Scientist: The surface this antibody Fv covers is mostly an acidic loop, with a few aromatic and hydrophobic side chains in and beside it. It belongs to an ABC transporter ATP-binding protein from Streptococcus pneumoniae.

The target sequence is: MATFIGRTNIIPANLEKRSDGAYIVFSDGYALRMPALDQVEEQAIHVSIRPEEFIKDESGDIEGTISDSVYLGLNTEYFIETGFASKIQVSEESTFEEELQKGNRIRLRINTQKLNIFSADGSQNLIKGVNHGM

The starting binder is: VH: QVKLVESGGGVVQPGRSLRLSCEASGFTFPNFRMHWVRQAPGKGLEWVAVIRADGNQKYYADSVKGRFTISRDNSKNTVFMQMDSLRAEDTAVYYCHRGTKISYTVYSYWGQGTLVTVSS VL: DIQMTQSPSTLSASVGDRVTITCRASQSVDKYLAWYQQKAGKAPKLLIYKASNLASGVPSRFSGSGSETDFTLTISSLQPDDVATYYCQQYLPESRTFGQGTKVEIK

Computed backbone of the complex, before any changes:
């Protein structure tokens, strides 16, 4: 289950090292290549993803189901169930004319350039020593 | 492919009523807001009304508030506009319109329109 | 309703000229501004959305700029195919309004 603290989703995952570098690996096996973590040792991590950094994308690798929505004026917030987390909060602009409803399927991608990656105890931001916007 | 077909236009006297219909296909109609836009002969475009995908919220241009009612039947992929107390200035081609999708390709879809003429 | 005021109402220019159309909103619409092209007898065609993004299939000679209340459509090199009436439209979630239109002609 994802934790929502402030305006961000906090999702447990693992940093794994593979032959081509560091990956963020979620509980269902979904994995993201993260070059910014190439110099960081394998460990349990928490991935902080703001609602607007989940992007609706028909070619996206994340499948989810809408469990609820809240209209907030210029933005609409969706609550989404995925294979690696429940109750993920996703924000999209309300000016887009497609309005997803409870039970609809959605595909997402993560804007990997705007993630924060923390040690499992939350004490360290694991990408702050990197010069890239990852 | 996206298709919008308007019907129900005609010639009526001032003060009378008409009901427009727009049948949609080629997309997941229940997930989209739908609009009516009109264009008087030789004049510019005028937005008239919008209805949200679930039908629960409706908004109107000031020029038609209280006289026009937008509605939808998601089981039939159809948008309606009930036009009451028609006036000469309501004479126009009425278009059903689906706005933009948020995918990597952005399109705006319009029907061919249905003509409403209000004259004595 | 939010009023959208376009200028000029009519524009006559030569092939190859840079053409600029402006649109002013009576109150802020953030960047939720679209530009449409309408040729005689045809339904409008979306050119620009979110003030500056080119819609699919639109030639790169079209561009848009601006935010809040002041917006501009530019055609960098006018072509005969660009003869049309152009409309700005605000598209905040709960309302829409069009500008009165700008007719572009080749002289």
């Amino acid at each position: 289950m994802a934790t929502f603290i402030g305006r961000t989703n906090i999702i447990p995952a693992n940093l794994e090292k593979r032959s081509d570098g560091a990956y963020i690996v979620f509980s269902d096996g979904y994995a993201l290549r993260m070059p910014a973590l190439d110099q960081v040792e394998e460990q349990a991590i928490h991935v902080s993803i703001r609602p607007e950094e989940f992007i609706k994308d028909e070619s996206g690798d994340i499948e989810g189901t809408i469990s609820d929505s809240v209209y907030l004026g210029l933005n609409t917030e969706y609550f989404i169930e995925t294979g690696f987390a429940s109750k993920i909060q996703v924000s999209e602009e309300s000016t887009f004319e497609e309005e997803l409803q409870k039970g609809n399927r959605i595909r997402l991608r993560i804007n990997t350039q705007k993630l924060n990656i923390f040690s499992a105890d939350g004490s360290q931001n694991l990408i702050k020593g990197v010069n890239h916007g990852m | 492919q996206v298709k919008l077909v308007e019907s129900g236009g005609g010639v009526v006297q001032p003060g009378r009523s008409l009901r427009l219909s727009c049948e949609a296909s080629g997309f997941t109609f229940p997930n989209f807001r739908m609009h009516w836009v009109r264009q008087a002969p030789g004049k510019g475009l005028e937005w008239v009304a919008v209805i949200r995908a679930d039908g629960n919220q409706k908004y109107y241009a000031d020029s038609v508030k209280g006289r026009f009612t937008i509605s939808r039947d998601n089981s039939k992929n159809t948008v309606f506009m009930q036009m009451d107390s028609l006036r000469a200035e309501d004479t126009a081609v009425y278009y059903c319109h689906r706005g933009t999708k948020i995918s990597y390709t952005v399109y705006s879809y319009w029907g061919q329109g249905t003509l409403v003429t209000v004259s004595s | 309703d939010i009023q959208m005021t376009q200028s000029p109402s009519t524009l006559s220019a030569s092939v190859g000229d840079r053409v600029t159309i402006t649109c002013r909103a009576s109150q802020s619409v953030d960047k939720y501004l679209a530009w449409y092209q309408q040729k005689a007898g045809k339904a409008p065609k979306l050119l620009i959305y979110k003030a500056s993004n080119l819609a699919s299939g639109v030639p790169s000679r079209f561009s848009g700029s601006g935010s809040e209340t002041d917006f501009t459509l530019t055609i960098s090199s006018l072509q005969p195919d660009d003869v049309a009436t152009y409309y700005c439209q605000q598209y905040l979630p709960e309302s829409r309004t069009f500008g009165q239109g700008t007719k572009v002609e080749i002289k």

Colleague: Every structure and outcome here is computed, not measured. Binder residues carry H: or L: for the heavy or light chain, and target residues have no prefix. Numbering is sequential along each chain.

Scientist: H:Thr100 makes a backbone hydrogen bond with Glu97, and L:Arg96 forms a salt bridge with it. Do H:Thr100 to Pro and L:Arg96 to Thr make a better binder?

Colleague: No, a far poorer one is predicted, with no reliable pose. Proline lacks a backbone NH and threonine has no charge, so both links to Glu97 may fail. The starting binder remains our template, the best design so far.

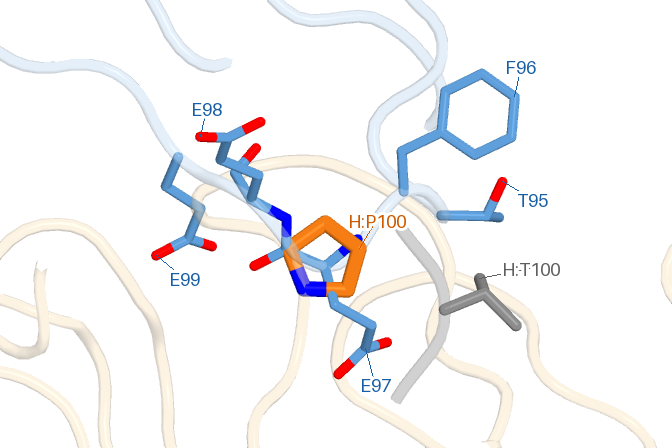
H:Thr100 to Pro is overlaid on the earlier pose beside Thr95 through Glu99, with the old side chain gray, the new one orange and target residues blue. Dashes in these pictures mark polar contacts in a single prediction; the text follows the consensus of the predictions, so the two can differ.

Scientist: H:Ala53 touches Glu99 and bonds to it through the backbone, while H:Gly99 grazes Glu97. Do H:Ala53 to Ile and H:Gly99 to Met make the binder stickier?

Colleague: Yes, much stickier in the prediction, so this becomes the template. The isoleucine lies against Glu99 and Gln101. The methionine rests on Phe96 and its backbone bonds to Glu97, while H:Thr100 loses its bond there. Both probably fill empty space, though their contributions cannot be separated.

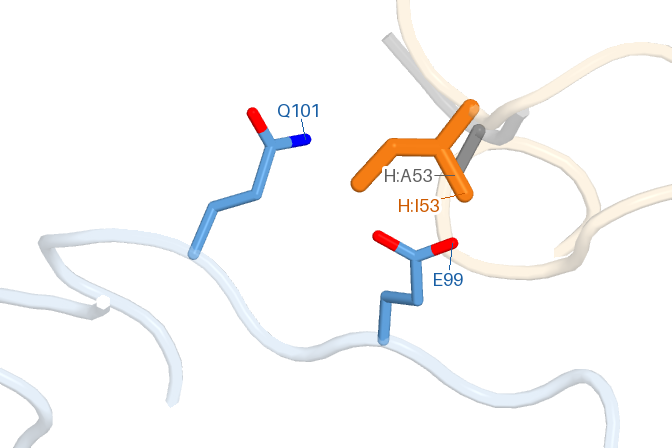
H:Ala53 to Ile is shown with Glu99 and Gln101.

Scientist: H:Phe32 lies against Glu97 and Glu98, and L:Arg96 bonds to Glu97 and the Thr95 backbone. Would ordering H:Phe32 to Met with L:Arg96 to Ser give me a better binder?

Colleague: No, expect a worse one. Methionine keeps both contacts, but serine has no lasting hold on the target. The lost salt bridge is a plausible cause.

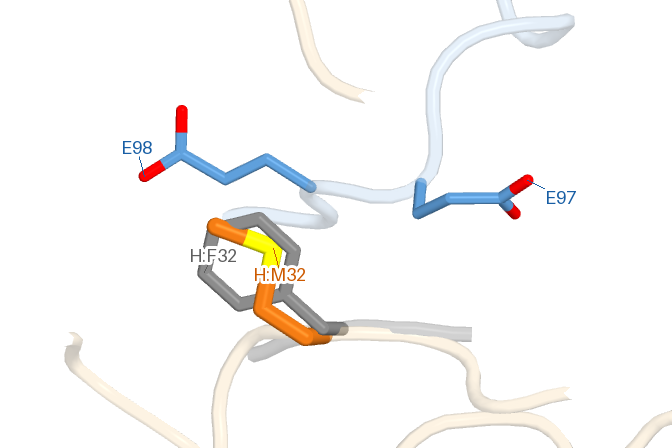
H:Phe32 to Met is shown with Glu97 and Glu98.

Scientist: L:Tyr91 sits against Thr95 and Phe96. Does L:Tyr91 to Arg improve or worsen binding?

Colleague: It improves predicted binding and joins the template. Arginine hydrogen-bonds with Thr95 and adds a salt bridge to Glu97, which likely suits this acidic loop better than a neutral ring. Elsewhere, L:Tyr49 meets Phe96 and H:Ser103 reaches Lys56 and Asp57, although L:Glu94 loses its bond to Tyr71.

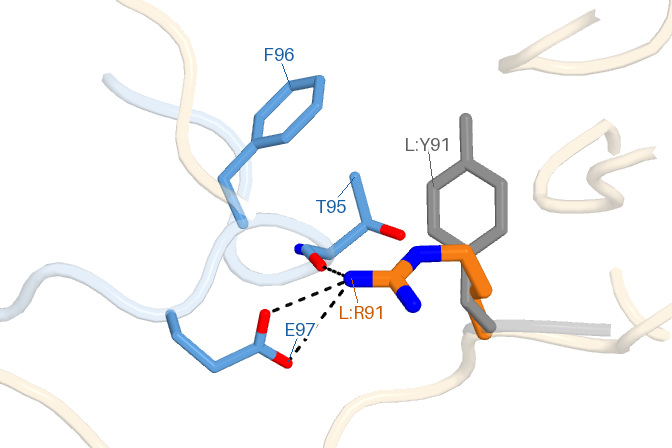
L:Tyr91 to Arg is shown with Thr95, Phe96 and Glu97.

Scientist: That L:Tyr49 touching Phe96 is a framework residue. Is the L:Tyr49 to Lys design better than the template?

Colleague: No, it is modelled as a poorer binder. Lysine finds no stable partner, and L:Tyr32 loses its hydrogen bond to Glu93. Aromatic packing seems more useful here than another positive charge.

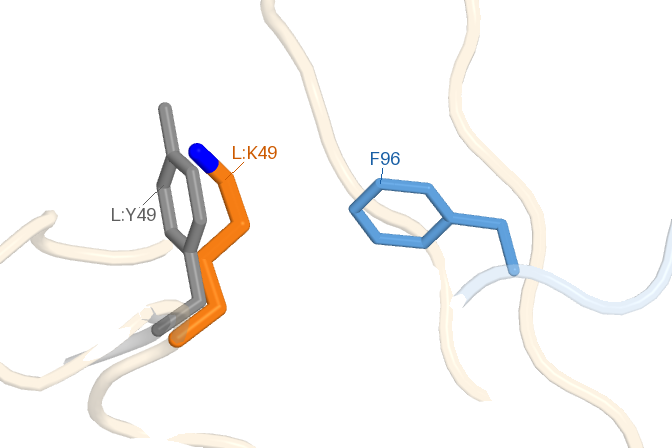
L:Tyr49 to Lys is shown with Phe96.

Scientist: H:Arg33 and H:Arg52 both form salt bridges with Glu99. The first also bonds to the backbone of Ser94, Phe96 and Glu97, and the second leans on Tyr71. Do H:Arg33 to Ser and H:Arg52 to Asn make it stickier?

Colleague: No, it is computed to be far less sticky, and its pose is uncertain. Short, neutral side chains presumably cannot replace the arginines' reach and charge.

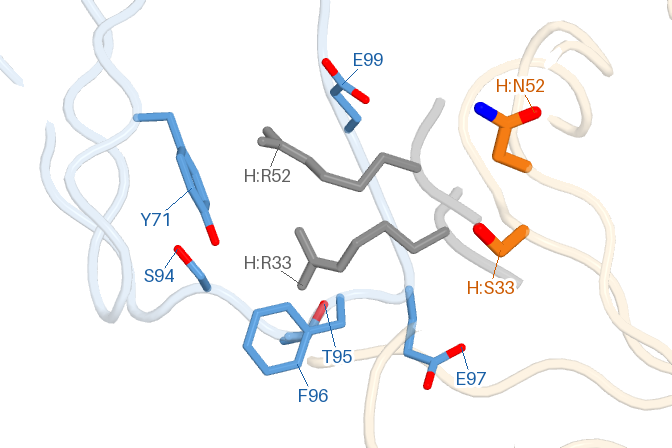
H:Arg33 to Ser and H:Arg52 to Asn are shown with Tyr71, Ser94 through Glu97, and Glu99.

Scientist: H:Met99 contacts Phe96 and Glu97, while L:Arg91 holds Thr95 and Glu97. Would I get a better binder by ordering H:Met99 to His with L:Arg91 to Lys?

Colleague: No, the prediction is far worse. Histidine only brushes Glu97, and lysine scarcely reaches Thr95 or Glu97. Charge alone may not replace arginine's branched, hydrogen-bonding tip, but the lost packing on Phe96 could also be responsible.

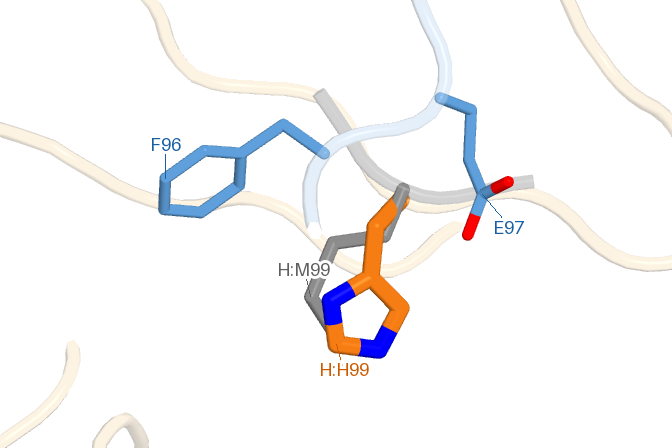
H:Met99 to His is shown with Phe96 and Glu97.

Scientist: Does H:Phe32 to Trp, where the ring meets Glu97 and Glu98, improve or worsen binding?

Colleague: It greatly worsens computed binding. Tryptophan touches the same residues, but backbone hydrogen bonds from H:Ser103 to Lys56 and L:Arg91 to Thr95 disappear. The local contacts don't explain this; perhaps the larger ring shifts the overall fit.

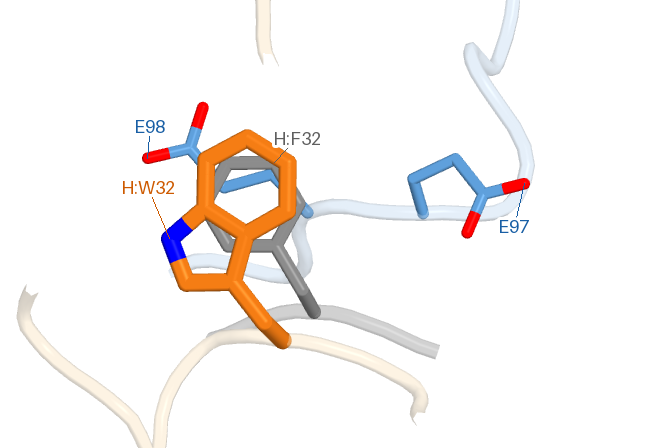
H:Phe32 to Trp is shown with Glu97 and Glu98.

Scientist: H:Lys101 rests on Phe96. L:Tyr32 covers Leu74, Glu93 and Thr95, and hydrogen-bonds to Glu93. Is a design with H:Lys101 to Thr and L:Tyr32 to Lys stickier?

Colleague: No, much less sticky, as modelled. Threonine still touches Phe96, but the new lysine keeps only Thr95, and H:Arg33 and H:His35 lose some contacts. The loss of tyrosine's broad ring and hydroxyl probably contributes.

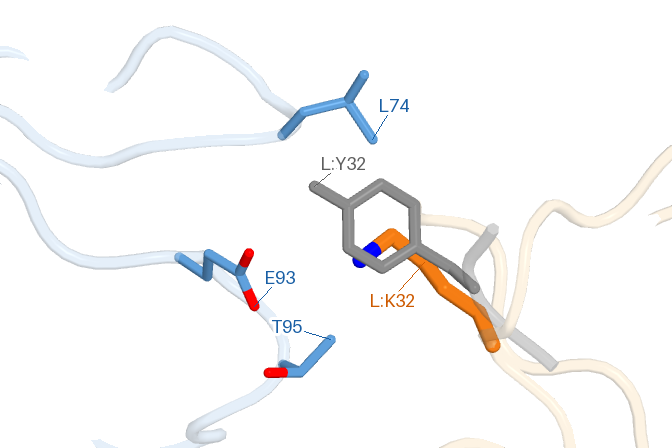
L:Tyr32 to Lys is shown with Leu74, Glu93 and Thr95.

Scientist: L:Asp30 has no consistent contact, and L:Leu92 just grazes Leu74. Would ordering L:Asp30 to Leu with L:Leu92 to Val give me a better binder?

Colleague: Yes, a better one is predicted, and both substitutions enter the template. Both new side chains settle against Leu74, and L:Glu94 regains its bond to Tyr71. Surrounding that leucine with nonpolar groups is the likely benefit.

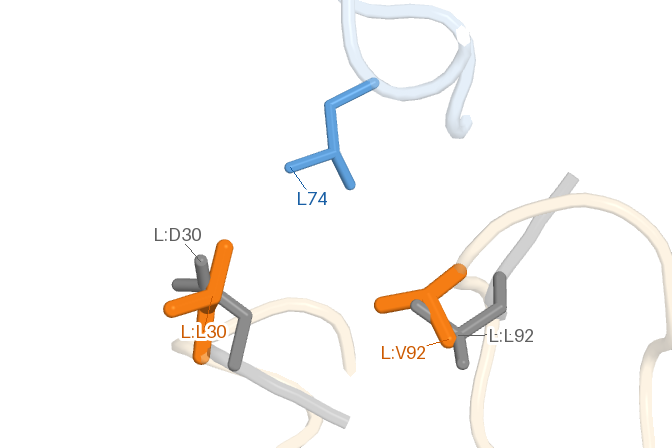
L:Leu92 to Val and L:Asp30 to Leu are shown with Leu74.

Scientist: L:Arg91 bonds to Thr95 and Glu97, and L:Pro93 fits against Gly73 and Leu74. Do L:Arg91 to Asn and L:Pro93 to Ile help or hurt?

Colleague: They hurt predicted binding badly. Asparagine hardly reaches Thr95, isoleucine makes no stable contact, and L:Leu30 leaves Leu74. Besides removing a salt bridge, the pair may reshape this light-chain loop.

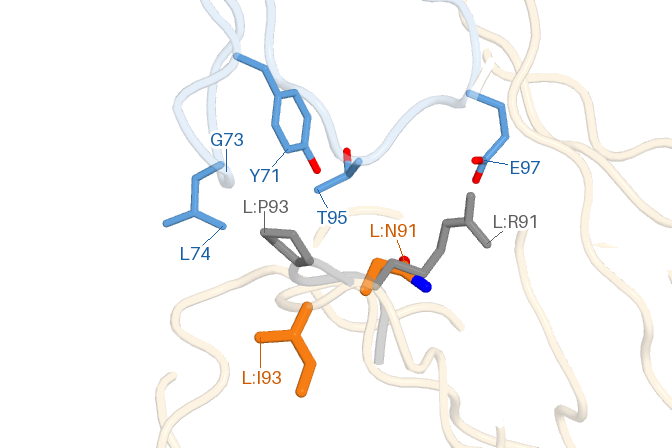
L:Arg91 to Asn and L:Pro93 to Ile are shown with Tyr71, Gly73, Leu74, Thr95 and Glu97.

Scientist: The H:Pro30 backbone bonds to Gln101, and L:Arg91 has those same links to Thr95 and Glu97. Does H:Pro30 to Ser with L:Arg91 to Tyr beat the template?

Colleague: No, it is expected to bind more poorly. Serine preserves the backbone bond. Tyrosine returns to Thr95 and Phe96 without arginine's polar bonds, while L:Leu30 and L:Val92 lose Leu74. That points toward the tyrosine, consistent with the earlier single substitution there.

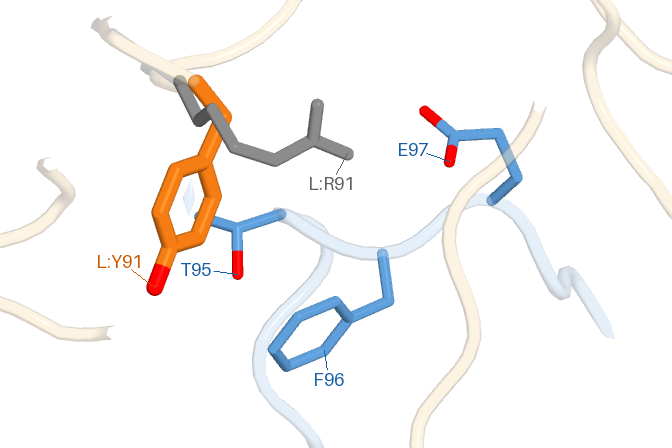
L:Arg91 to Tyr is shown with Thr95, Phe96 and Glu97.

Scientist: H:Phe32 touches Glu97 and Glu98, and H:Arg52 touches Tyr71 and pairs with Glu99. Do H:Phe32 to Lys and H:Arg52 to Trp add stickiness?

Colleague: No, predicted stickiness falls sharply. Lysine gains a salt bridge to Glu98 but leaves Glu97, and tryptophan meets Tyr71 and Glu99 without pairing charges. Hydrogen bonds to Gln101 and Asn104 also vanish, so the new bridge apparently cannot cover the losses.

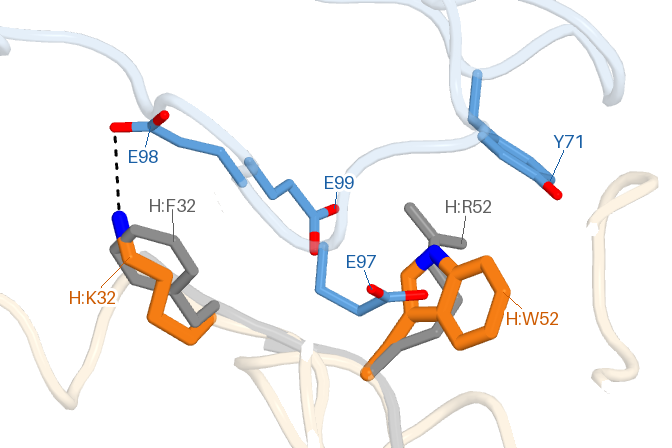
H:Phe32 to Lys and H:Arg52 to Trp are shown with Tyr71, Glu97, Glu98 and Glu99.

Scientist: L:Leu30 rests on Leu74. Would ordering L:Leu30 to Val get me a better binder?

Colleague: No, an equivalent one by prediction, so the template stays. The shorter valine only skims Leu74, suggesting that close packing from this position is not essential.

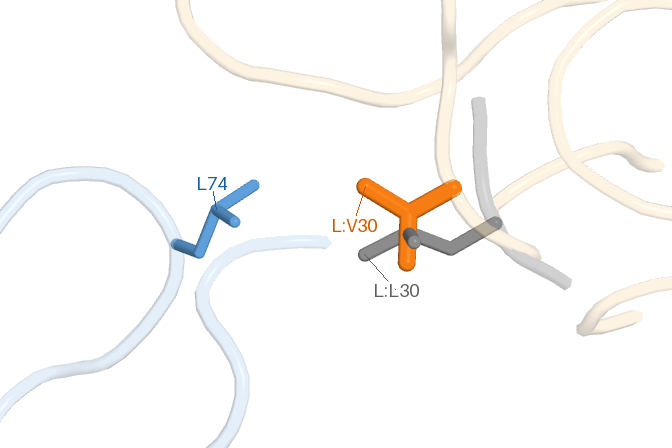
L:Leu30 to Val is shown with Leu74.

Scientist: H:Pro30 bonds to Gln101, and L:Val92 touches Leu74. Do H:Pro30 to Gly and L:Val92 to Ile improve or worsen binding?

Colleague: Neither; the computed effect looks neutral, and the template is unchanged. Both contacts survive, probably because the first needs only backbone and isoleucine resembles valine.

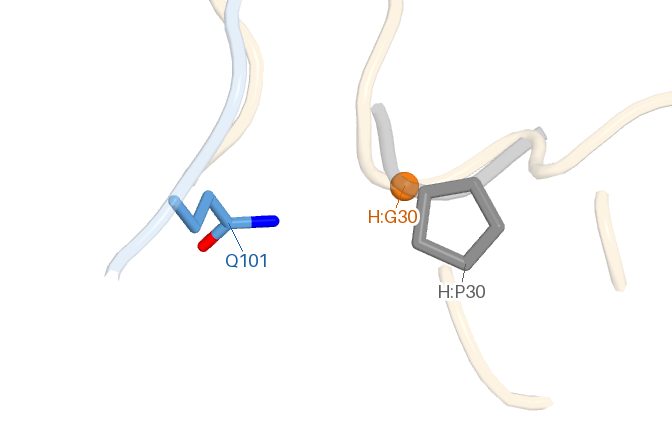
H:Pro30 to Gly is shown with Gln101.

Scientist: Which design is best overall?

Colleague: The one carrying H:Ile53, H:Met99, L:Leu30, L:Arg91 and L:Val92. It is predicted to bind far better than the start, with a confidently modelled interface.

Its sequence is: VH: QVKLVESGGGVVQPGRSLRLSCEASGFTFPNFRMHWVRQAPGKGLEWVAVIRIDGNQKYYADSVKGRFTISRDNSKNTVFMQMDSLRAEDTAVYYCHRMTKISYTVYSYWGQGTLVTVSS VL: DIQMTQSPSTLSASVGDRVTITCRASQSVLKYLAWYQQKAGKAPKLLIYKASNLASGVPSRFSGSGSETDFTLTISSLQPDDVATYYCQQRVPESRTFGQGTKVEIK

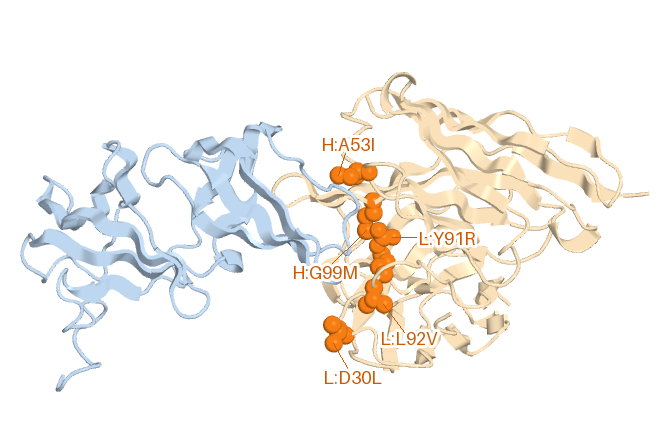
The final complex shows the target in pale blue and the binder in pale orange, with substituted side chains as orange spheres.

Scientist: So what does this target want from a binder?

Colleague: The predictions favor arginines around the acidic loop: L:Arg91 and L:Arg96 at Glu97, supported by H:His35, and H:Arg33 and H:Arg52 at Glu99. Around those charges they favor close packing, with H:Met99 and L:Tyr49 on Phe96, H:Ile53 by Glu99 and Gln101, L:Tyr32 across Glu93 and Thr95, and nonpolar residues near Leu74. H:30, L:30 and L:92 appear to tolerate some variation.

They argue against enlarging H:Phe32 to tryptophan, removing the arginines, or trading contacting aromatic rings for lysine just because the target is acidic. Many of these preferences come from paired substitutions, so the clearest evidence is for H:Phe32, L:Tyr49 and L:Arg91.